# Mutating a minibinder against a Legionella coiled-coil protein

Target, a coiled-coil protein from Legionella: MRFFSQLPPLQLYKTLYQMTLEELEGLNRSYEPEFVQLGMREAEEERNLAEYRREMATLRSHQENHNPPELSAQITTFVLAIKASEKKLETIQQEVAALTNELRKVNAVLAQKRKETIQHPQEKYSPAPTSPNSP

Starting binder: SPERAASAGRLVDTLAKNFPVPGVDRAVIARLLTGDDSEERLAAIAERVKDSPELSRNTRHIAKRVAFFKILHPQ

The two are predicted to dock like this:
């Protein structure tokens, strides 16, 4: 749900500034489960990759003793699985970085919105806008 | 804030369950999430487990989640 990652930076900030404080806070909270999910996927893929590498190292040590065609074919299968796993891990890591960068932008707008709320506290407690003059 | 406390609690549970590291229990993880010395503590943990690929991976995941938590809840 990273609709914002496809937007130019100016349009992203314009969209974020149009959101209410409550909507921004809800958006901010939405990043936690996505980050947790991505982190679990990353950890699982790292475990898979480590297992593939261990198994291939074992097969290659056997190949040094004798090298029947089925062993060479099996090693090729693990090489391909390792390459696929490495690419998948790279994609997950790119998604984590993108999520983190997006969250920083959401937090910047959220901080600005909170600052504006402090400067205009009656907006929270009054249905009618009050004069903008400050003490 | 109640949201920060709830988020910290969920994250402590997740990290302790899924990324176990000896000597890094729920109390240590909670301190990493809320303290200002988390980088020093994580570096010490990483050095202690550097000869174990599995524990090093777990430590890196804890570090990433701590860093993200601090961005999510900057105080």
């Amino acid at each position: 749900m990273r609709f914002f990652s496809q937007l130019p930076p100016l349009q992203l900030y314009k969209t974020l500034y149009q959101m209410t404080l409550e909507e921004l806070e809800g958006l901010n909270r939405s990043y936690e489960p996505e980050f947790v999910q991505l982190g679990m996927r990353e950890a699982e893929e790292e475990r898979n990759l480590a297992e593939y590498r261990r198994e291939m190292a074992t097969l290659r040590s056997h190949q040094e003793n004798h090298n029947p065609p089925e062993l060479s074919a099996q090693i090729t299968t693990f090489v391909l699985a390792i390459k696929a796993s490495e690419k998948k891990l790279e994609t997950i890591q790119q998604e984590v970085a993108a999520l983190t960068n997006e969250l920083r932008k959401v937090n910047a707008v959220l901080a600005q919105k909170r600052k504006e709320t402090i400067q205009h506290p009656q907006e929270k407690y009054s249905p009618a806008p009050t004069s903008p003059n400050s003490p | 804030s109640p949201e920060r406390a709830a988020s910290a609690g969920r994250l402590v549970d997740t990290l302790a369950k899924n990324f176990p590291v000896p000597g890094v229990d729920r109390a240590v993880i909670a301190r990493l999430l809320t303290g200002d010395d988390s980088e020093e503590r994580l570096a010490a943990i990483a050095e202690r487990v550097k000869d174990s690929p599995e524990l090093s991976r777990n430590t890196r995941h804890i570090a990433k989640r701590v860093a993200f938590f601090k961005i999510l809840h900057p105080q």

Every structure and outcome here is a computed prediction, not a laboratory measurement.

## K64R

Problem: With the starting binder as the baseline, is predicted binding preserved, improved or reduced by K64R?

Solution: Greatly reduced. K64, on binder helix 4, forms a salt bridge with target E42. Arginine keeps the charge, yet the variant cannot be placed reliably on the target. Its longer side chain and broader tip may fit poorly.

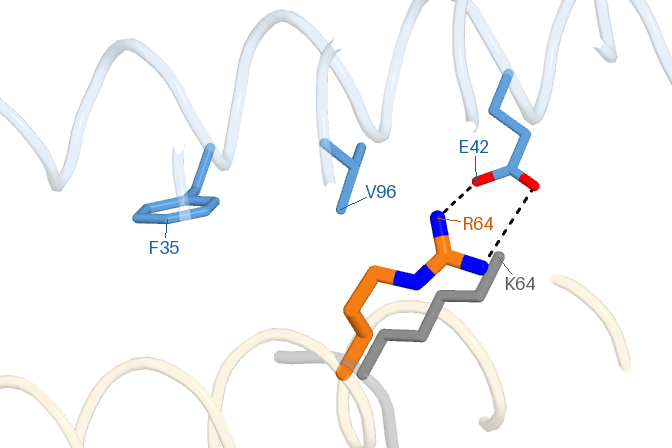
K64R near target F35, E42 and V96, with the old side chain gray, the new one orange and target residues blue. Dashes in these pictures mark polar contacts in a single prediction; the text counts only contacts that most of the models share.

## K64H

Problem: Is K64H expected to strengthen binding?

Solution: No, it is predicted to weaken it sharply, and no dependable binding arrangement emerges. Histidine is shorter than lysine and mostly neutral, so it probably cannot replace the salt bridge to target E42.

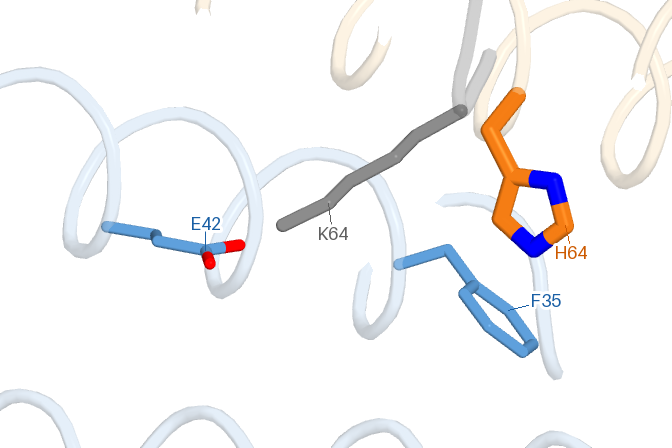
K64H beside target F35 and E42.

## L11F

Problem: The budget covers only variants predicted to improve binding. Does L11F qualify?

Solution: It qualifies; predicted binding rises greatly. L11, on binder helix 1, makes no consistent target contact, whereas phenylalanine rests against target E32. The larger ring plausibly fills space that leucine leaves open. L11F joins the baseline.

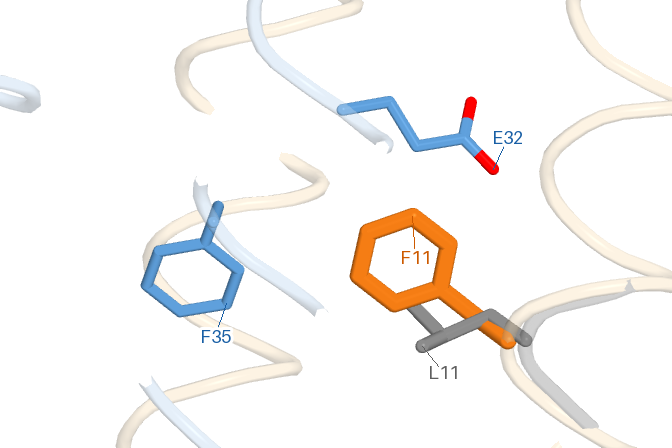
L11F beside target E32 and F35.

## P74L

Problem: Would P74L be a gain or a loss for predicted binding?

Solution: A large loss. P74, in a binder loop, only grazes target N107, yet the leucine variant has no convincing placement. So faint a contact does not explain this; proline's rigidity may help shape the binder's end.

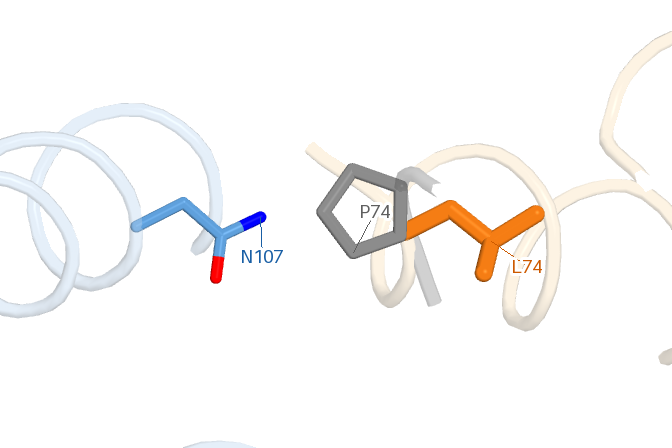
P74L near target N107.

## F68M

Problem: Would F68M make modelled binding worse or better?

Solution: Worse. F68, on binder helix 4, lies against target Y31, F35 and L103. Methionine keeps F35 and reaches V96 but gives up the other two. Binder K64 gains packing, while binder F19, R65 and L72 each lose some. A flat ring seems to suit this hydrophobic patch better than a flexible chain.

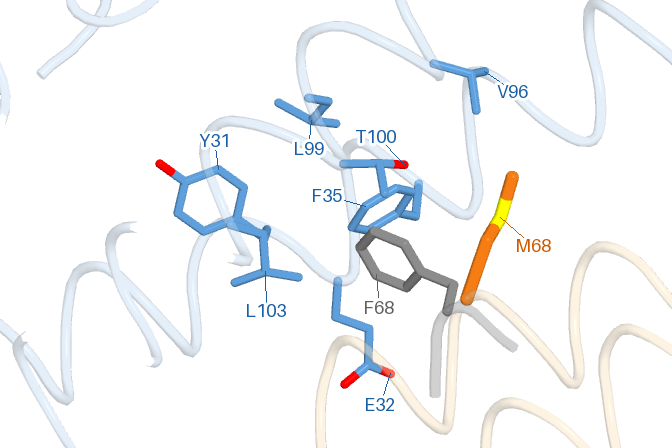
F68M among target Y31, F35, V96 and L103.

## R10V

Problem: Claim: the R10V variant is predicted to bind better than the baseline. Agree or disagree?

Solution: Disagree; it is predicted to bind far worse. R10, on binder helix 1, forms a salt bridge with target E32, which the short, uncharged valine hardly reaches. Binder F19 also loses contact with target M40. The missing charge pair is the likeliest cause.

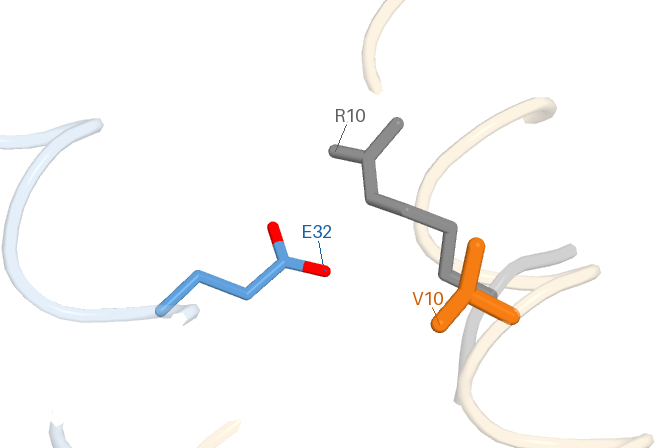
R10V beside target E32.

## H61M

Problem: Is predicted binding preserved, improved or reduced following H61M?

Solution: Much reduced. H61, on binder helix 4, sits against target E42 and A43 and hydrogen-bonds to E46. Methionine touches both glutamates but loses A43 and the hydrogen bond, and binder F19 parts from target M40. This acidic stretch appears to favor a hydrogen-bond donor.

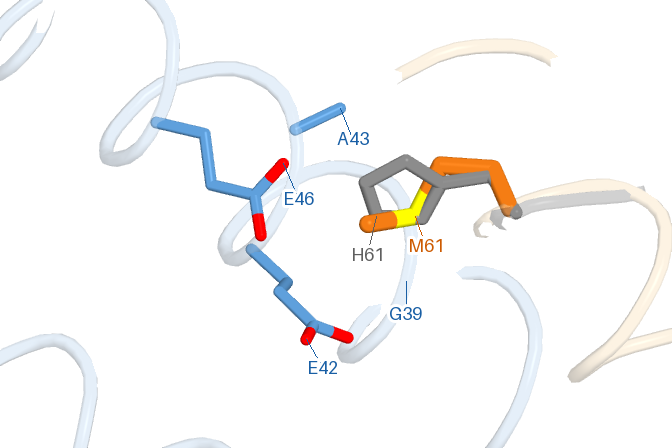
H61M near target G39, E42, A43 and E46.

## F11N

Problem: Is F11N expected to strengthen binding?

Solution: No, predicted binding is far weaker. The helix 1 ring that meets target E32 becomes a small polar amide, and the binder's placement turns uncertain. Asparagine probably lacks the bulk and nonpolar surface this spot needs.

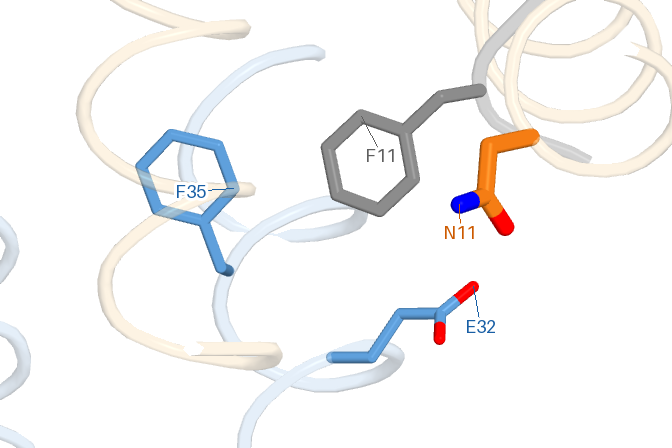
F11N near target E32 and F35, with the variant overlaid on the earlier design's pose.

## R57P

Problem: Only predicted improvements fit the budget. Does R57P qualify?

Solution: It doesn't; predicted binding drops steeply. R57, on binder helix 4, leans on target E46, and the proline variant finds no reliable fit. Proline lacks the backbone NH used in helical hydrogen bonds, so it may disturb the helix as well as remove the contact.

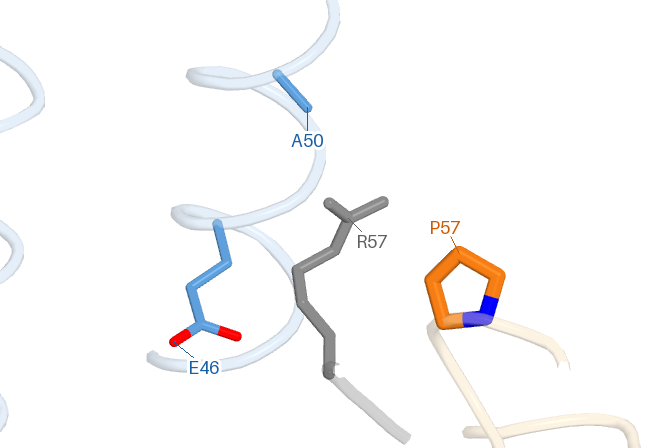
R57P near target E46 and A50, with the variant overlaid on the earlier design's pose.

## E3W

Problem: Would E3W be a gain or a loss for modelled binding?

Solution: A gain. E3, on binder helix 1, packs against target R29 and forms a salt bridge with it. Tryptophan gives up the bridge but spans both R29 and E32. Its broad ring, and the removal of a negative charge near E32, may outweigh that loss. The baseline is now E3W/L11F.

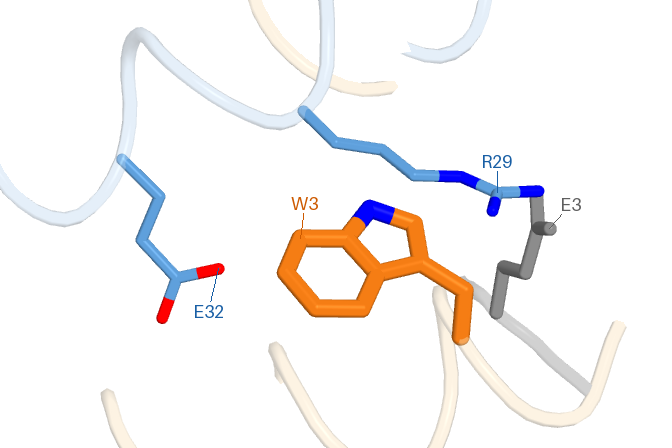
E3W beside target R29 and E32.

## W3R

Problem: Would W3R make predicted binding worse or better?

Solution: Far worse. With the ring that covers target R29 and E32 gone, no trustworthy complex is predicted. Repulsion between the new arginine and R29 is a plausible reason, since both glutamate and tryptophan are accommodated here.

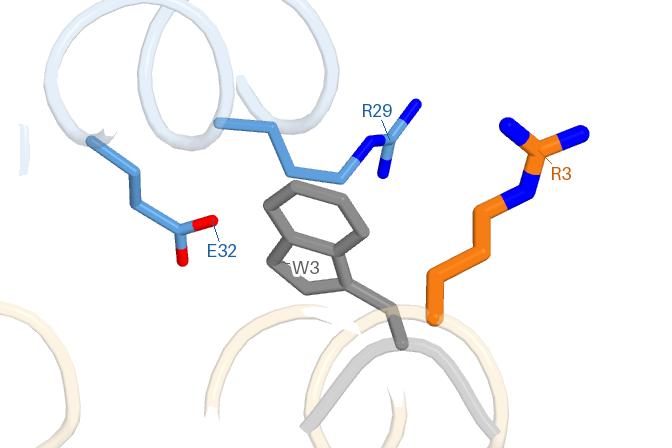
W3R beside target R29 and E32.

## L72R

Problem: Claim: the L72R variant is expected to bind better than the baseline. Agree or disagree?

Solution: Disagree; predicted binding is much worse. L72, on binder helix 4, nestles among target N28, E32 and L103, and its backbone hydrogen-bonds to N28. Arginine could in principle pair with E32, but the variant has no clear binding mode. Burying a charge beside L103 may cost too much.

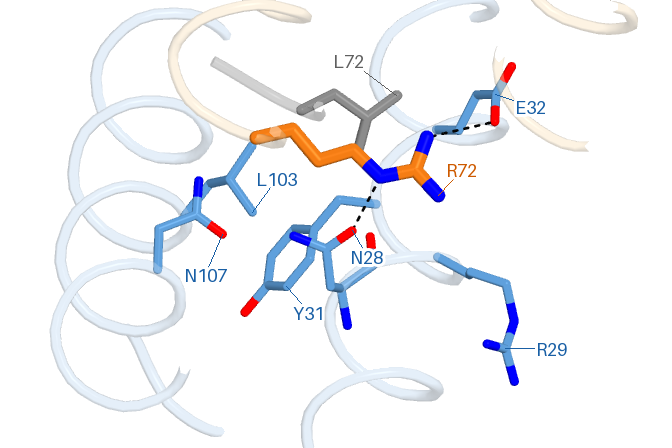
L72R among target N28, R29, E32 and L103.

## L72N

Problem: Is modelled binding preserved, improved or reduced following L72N?

Solution: Severely reduced, and again the binder cannot be positioned with confidence. Asparagine is neutral, so charge alone cannot account for both results. Position 72 probably needs a substantial nonpolar surface against target L103.

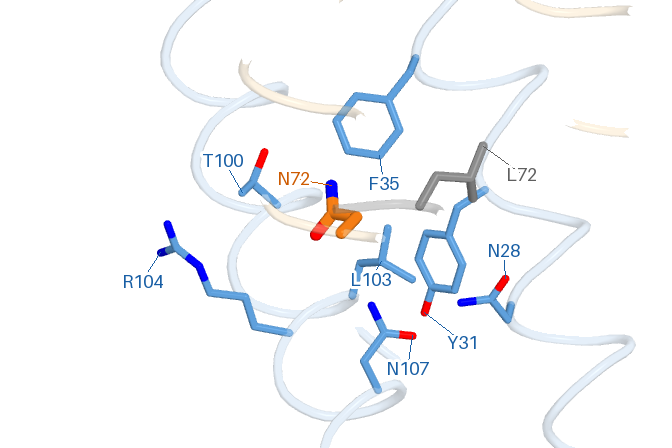
L72N among target N28, Y31, L103 and N107.

## F11Y

Problem: Is F11Y likely to strengthen predicted binding?

Solution: No, it is predicted to weaken it greatly. In this baseline, binder F11 contacts target E32 and F35. Tyrosine adds only a hydroxyl, yet leaves no reliable docking arrangement. That group may be crowded, or buried without a hydrogen-bond partner.

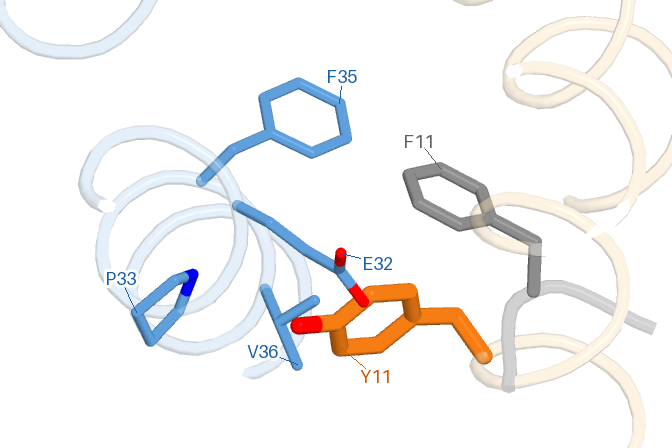
F11Y near target E32, P33, F35 and V36, with the variant overlaid on the earlier design's pose.

## R65F

Problem: There is budget only for variants expected to bind better. Does R65F qualify?

Solution: It qualifies; predicted binding goes up. R65, on binder helix 4, touches target F35 and G39 and hydrogen-bonds to the G39 backbone. Phenylalanine loses that bond but extends the packing to V36 and M40. Glycine has no side chain, which likely leaves room for a ring among these nonpolar neighbors. The baseline becomes E3W/L11F/R65F.

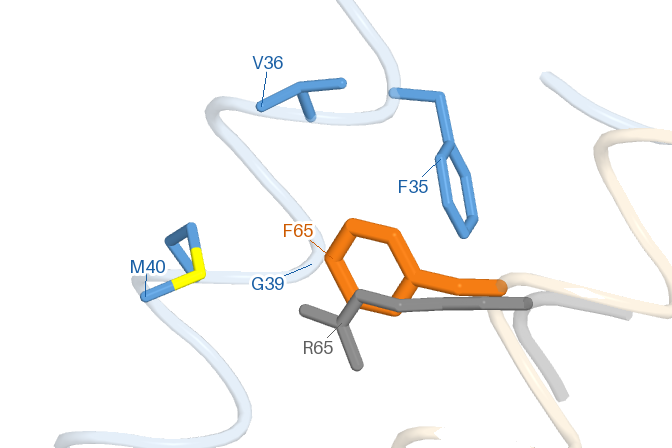
R65F among target F35, V36, G39 and M40.

## L72Y

Problem: Would L72Y be a gain or a loss for predicted binding?

Solution: Neither one. Tyrosine retains the packing against target N28, E32 and L103 and hydrogen-bonds to the backbone of N28 and R29. Binder K64 and I71 also gain packing against target E42 and T100, respectively. The ring seems to replace leucine's nonpolar surface, but the extra contacts bring no clear benefit, and L72 stays.

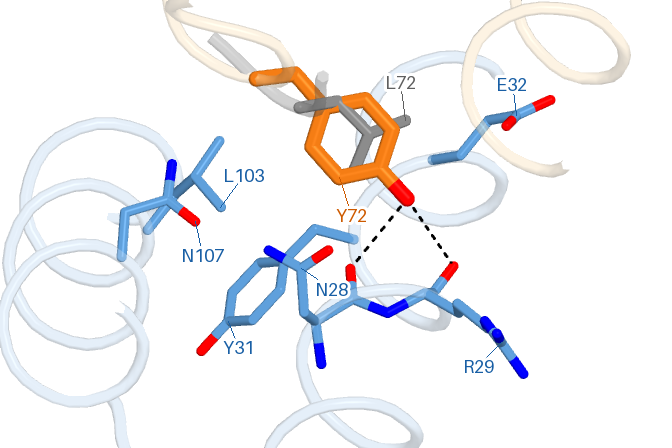
L72Y among target N28, R29, E32 and L103.

## T59V

Problem: Would T59V make modelled binding worse or better?

Solution: Neither better nor worse. Position 59 lies on binder helix 4, but neither threonine nor the similarly shaped valine makes lasting contact with the target, which probably explains the indifference. The baseline keeps T59.

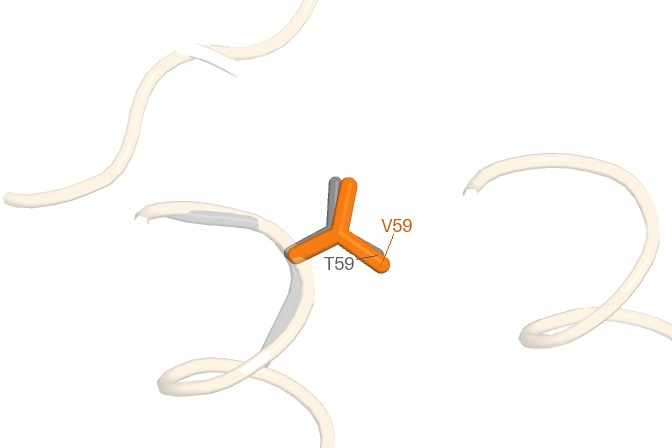
T59V, with no target residue close enough to draw.

## I71L

Problem: Claim: the I71L variant is predicted to bind better than the baseline. Agree or disagree?

Solution: Disagree; it's about equal. At this position on binder helix 4, both residues contact target L103 and R104 and make a backbone hydrogen bond to N107. Leucine adds target T100, while binder F11 loses target F35. The two isomers appear roughly interchangeable, and I71 stays.

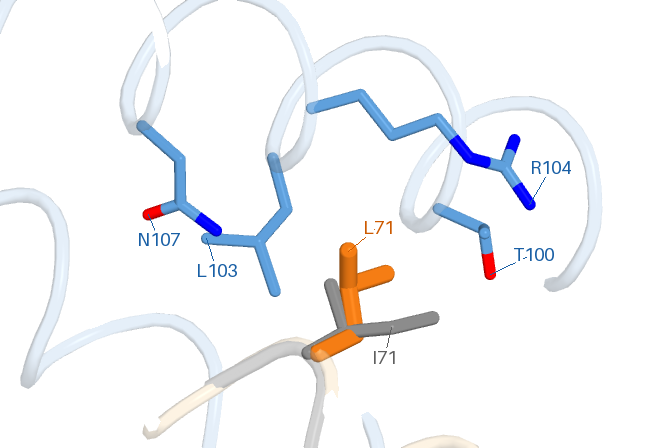
I71L near target T100, L103, R104 and N107.

## F19Q

Problem: Is predicted binding preserved, improved or reduced following F19Q?

Solution: Greatly reduced. F19, in a binder loop, covers target M40 and A43, whereas glutamine holds no stable contact. The binder shifts, with its H61 losing packing against target E42 and its F65 against target V36. The ring probably anchors this side of the interface.

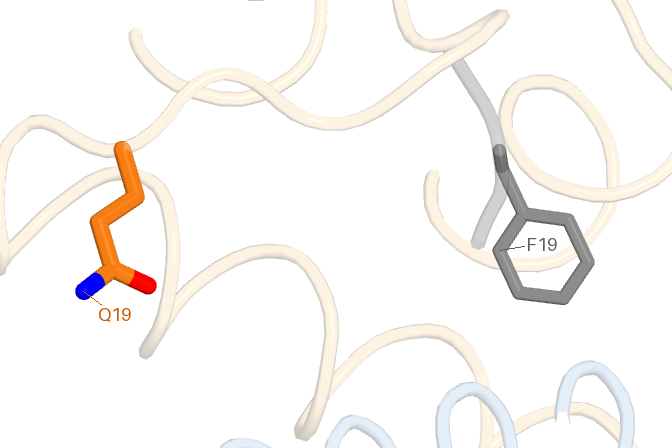
F19Q, with the old binder overlaid on the new pose and no target residue close enough to draw.

## E3W/L11F/R65F

The best design overall carries E3W/L11F/R65F. It is predicted to bind far better than the starting binder, with a confidently modelled interface.

Its sequence: SPWRAASAGRFVDTLAKNFPVPGVDRAVIARLLTGDDSEERLAAIAERVKDSPELSRNTRHIAKFVAFFKILHPQ

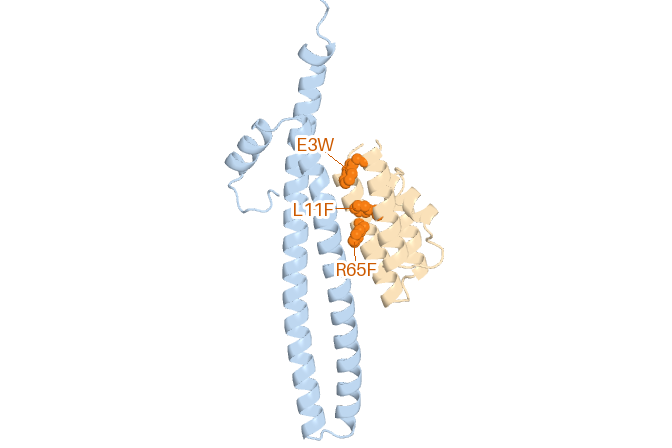
The whole final complex, with the target pale blue, the binder pale orange and the side chains from E3W/L11F/R65F as orange spheres.

## What this target wants from a binder

The predictions favor an aromatic core drawn from binder helices 1 and 4. Binder F11, F65 and F68 surround target F35, and the loop residue F19 continues the packing across target M40 and A43. Tryptophan is preferred at binder position 3, against target R29. Positions 71 and 72 favor sizable nonpolar surfaces against target L103: isoleucine or leucine at 71, and leucine or tyrosine at 72.

Around that core, the predictions favor specific partners for the target's glutamates: binder R10 for E32, K64 for E42 and the hydrogen-bonding H61 for E46. Binder S7, N18 and R60 also contact the target, but no variant tests them.

They disfavor polar replacements for the binder's packing residues, such as asparagine at 11 or 72, glutamine at 19 and arginine at 3 or 72. They also disfavor trading polar partners for nonpolar ones at 10 and 61, losing the ring at 68, adding proline at 57 and replacing it with leucine at 74. Even conservative mutations call for caution, since K64R and F11Y both sharply reduce predicted binding.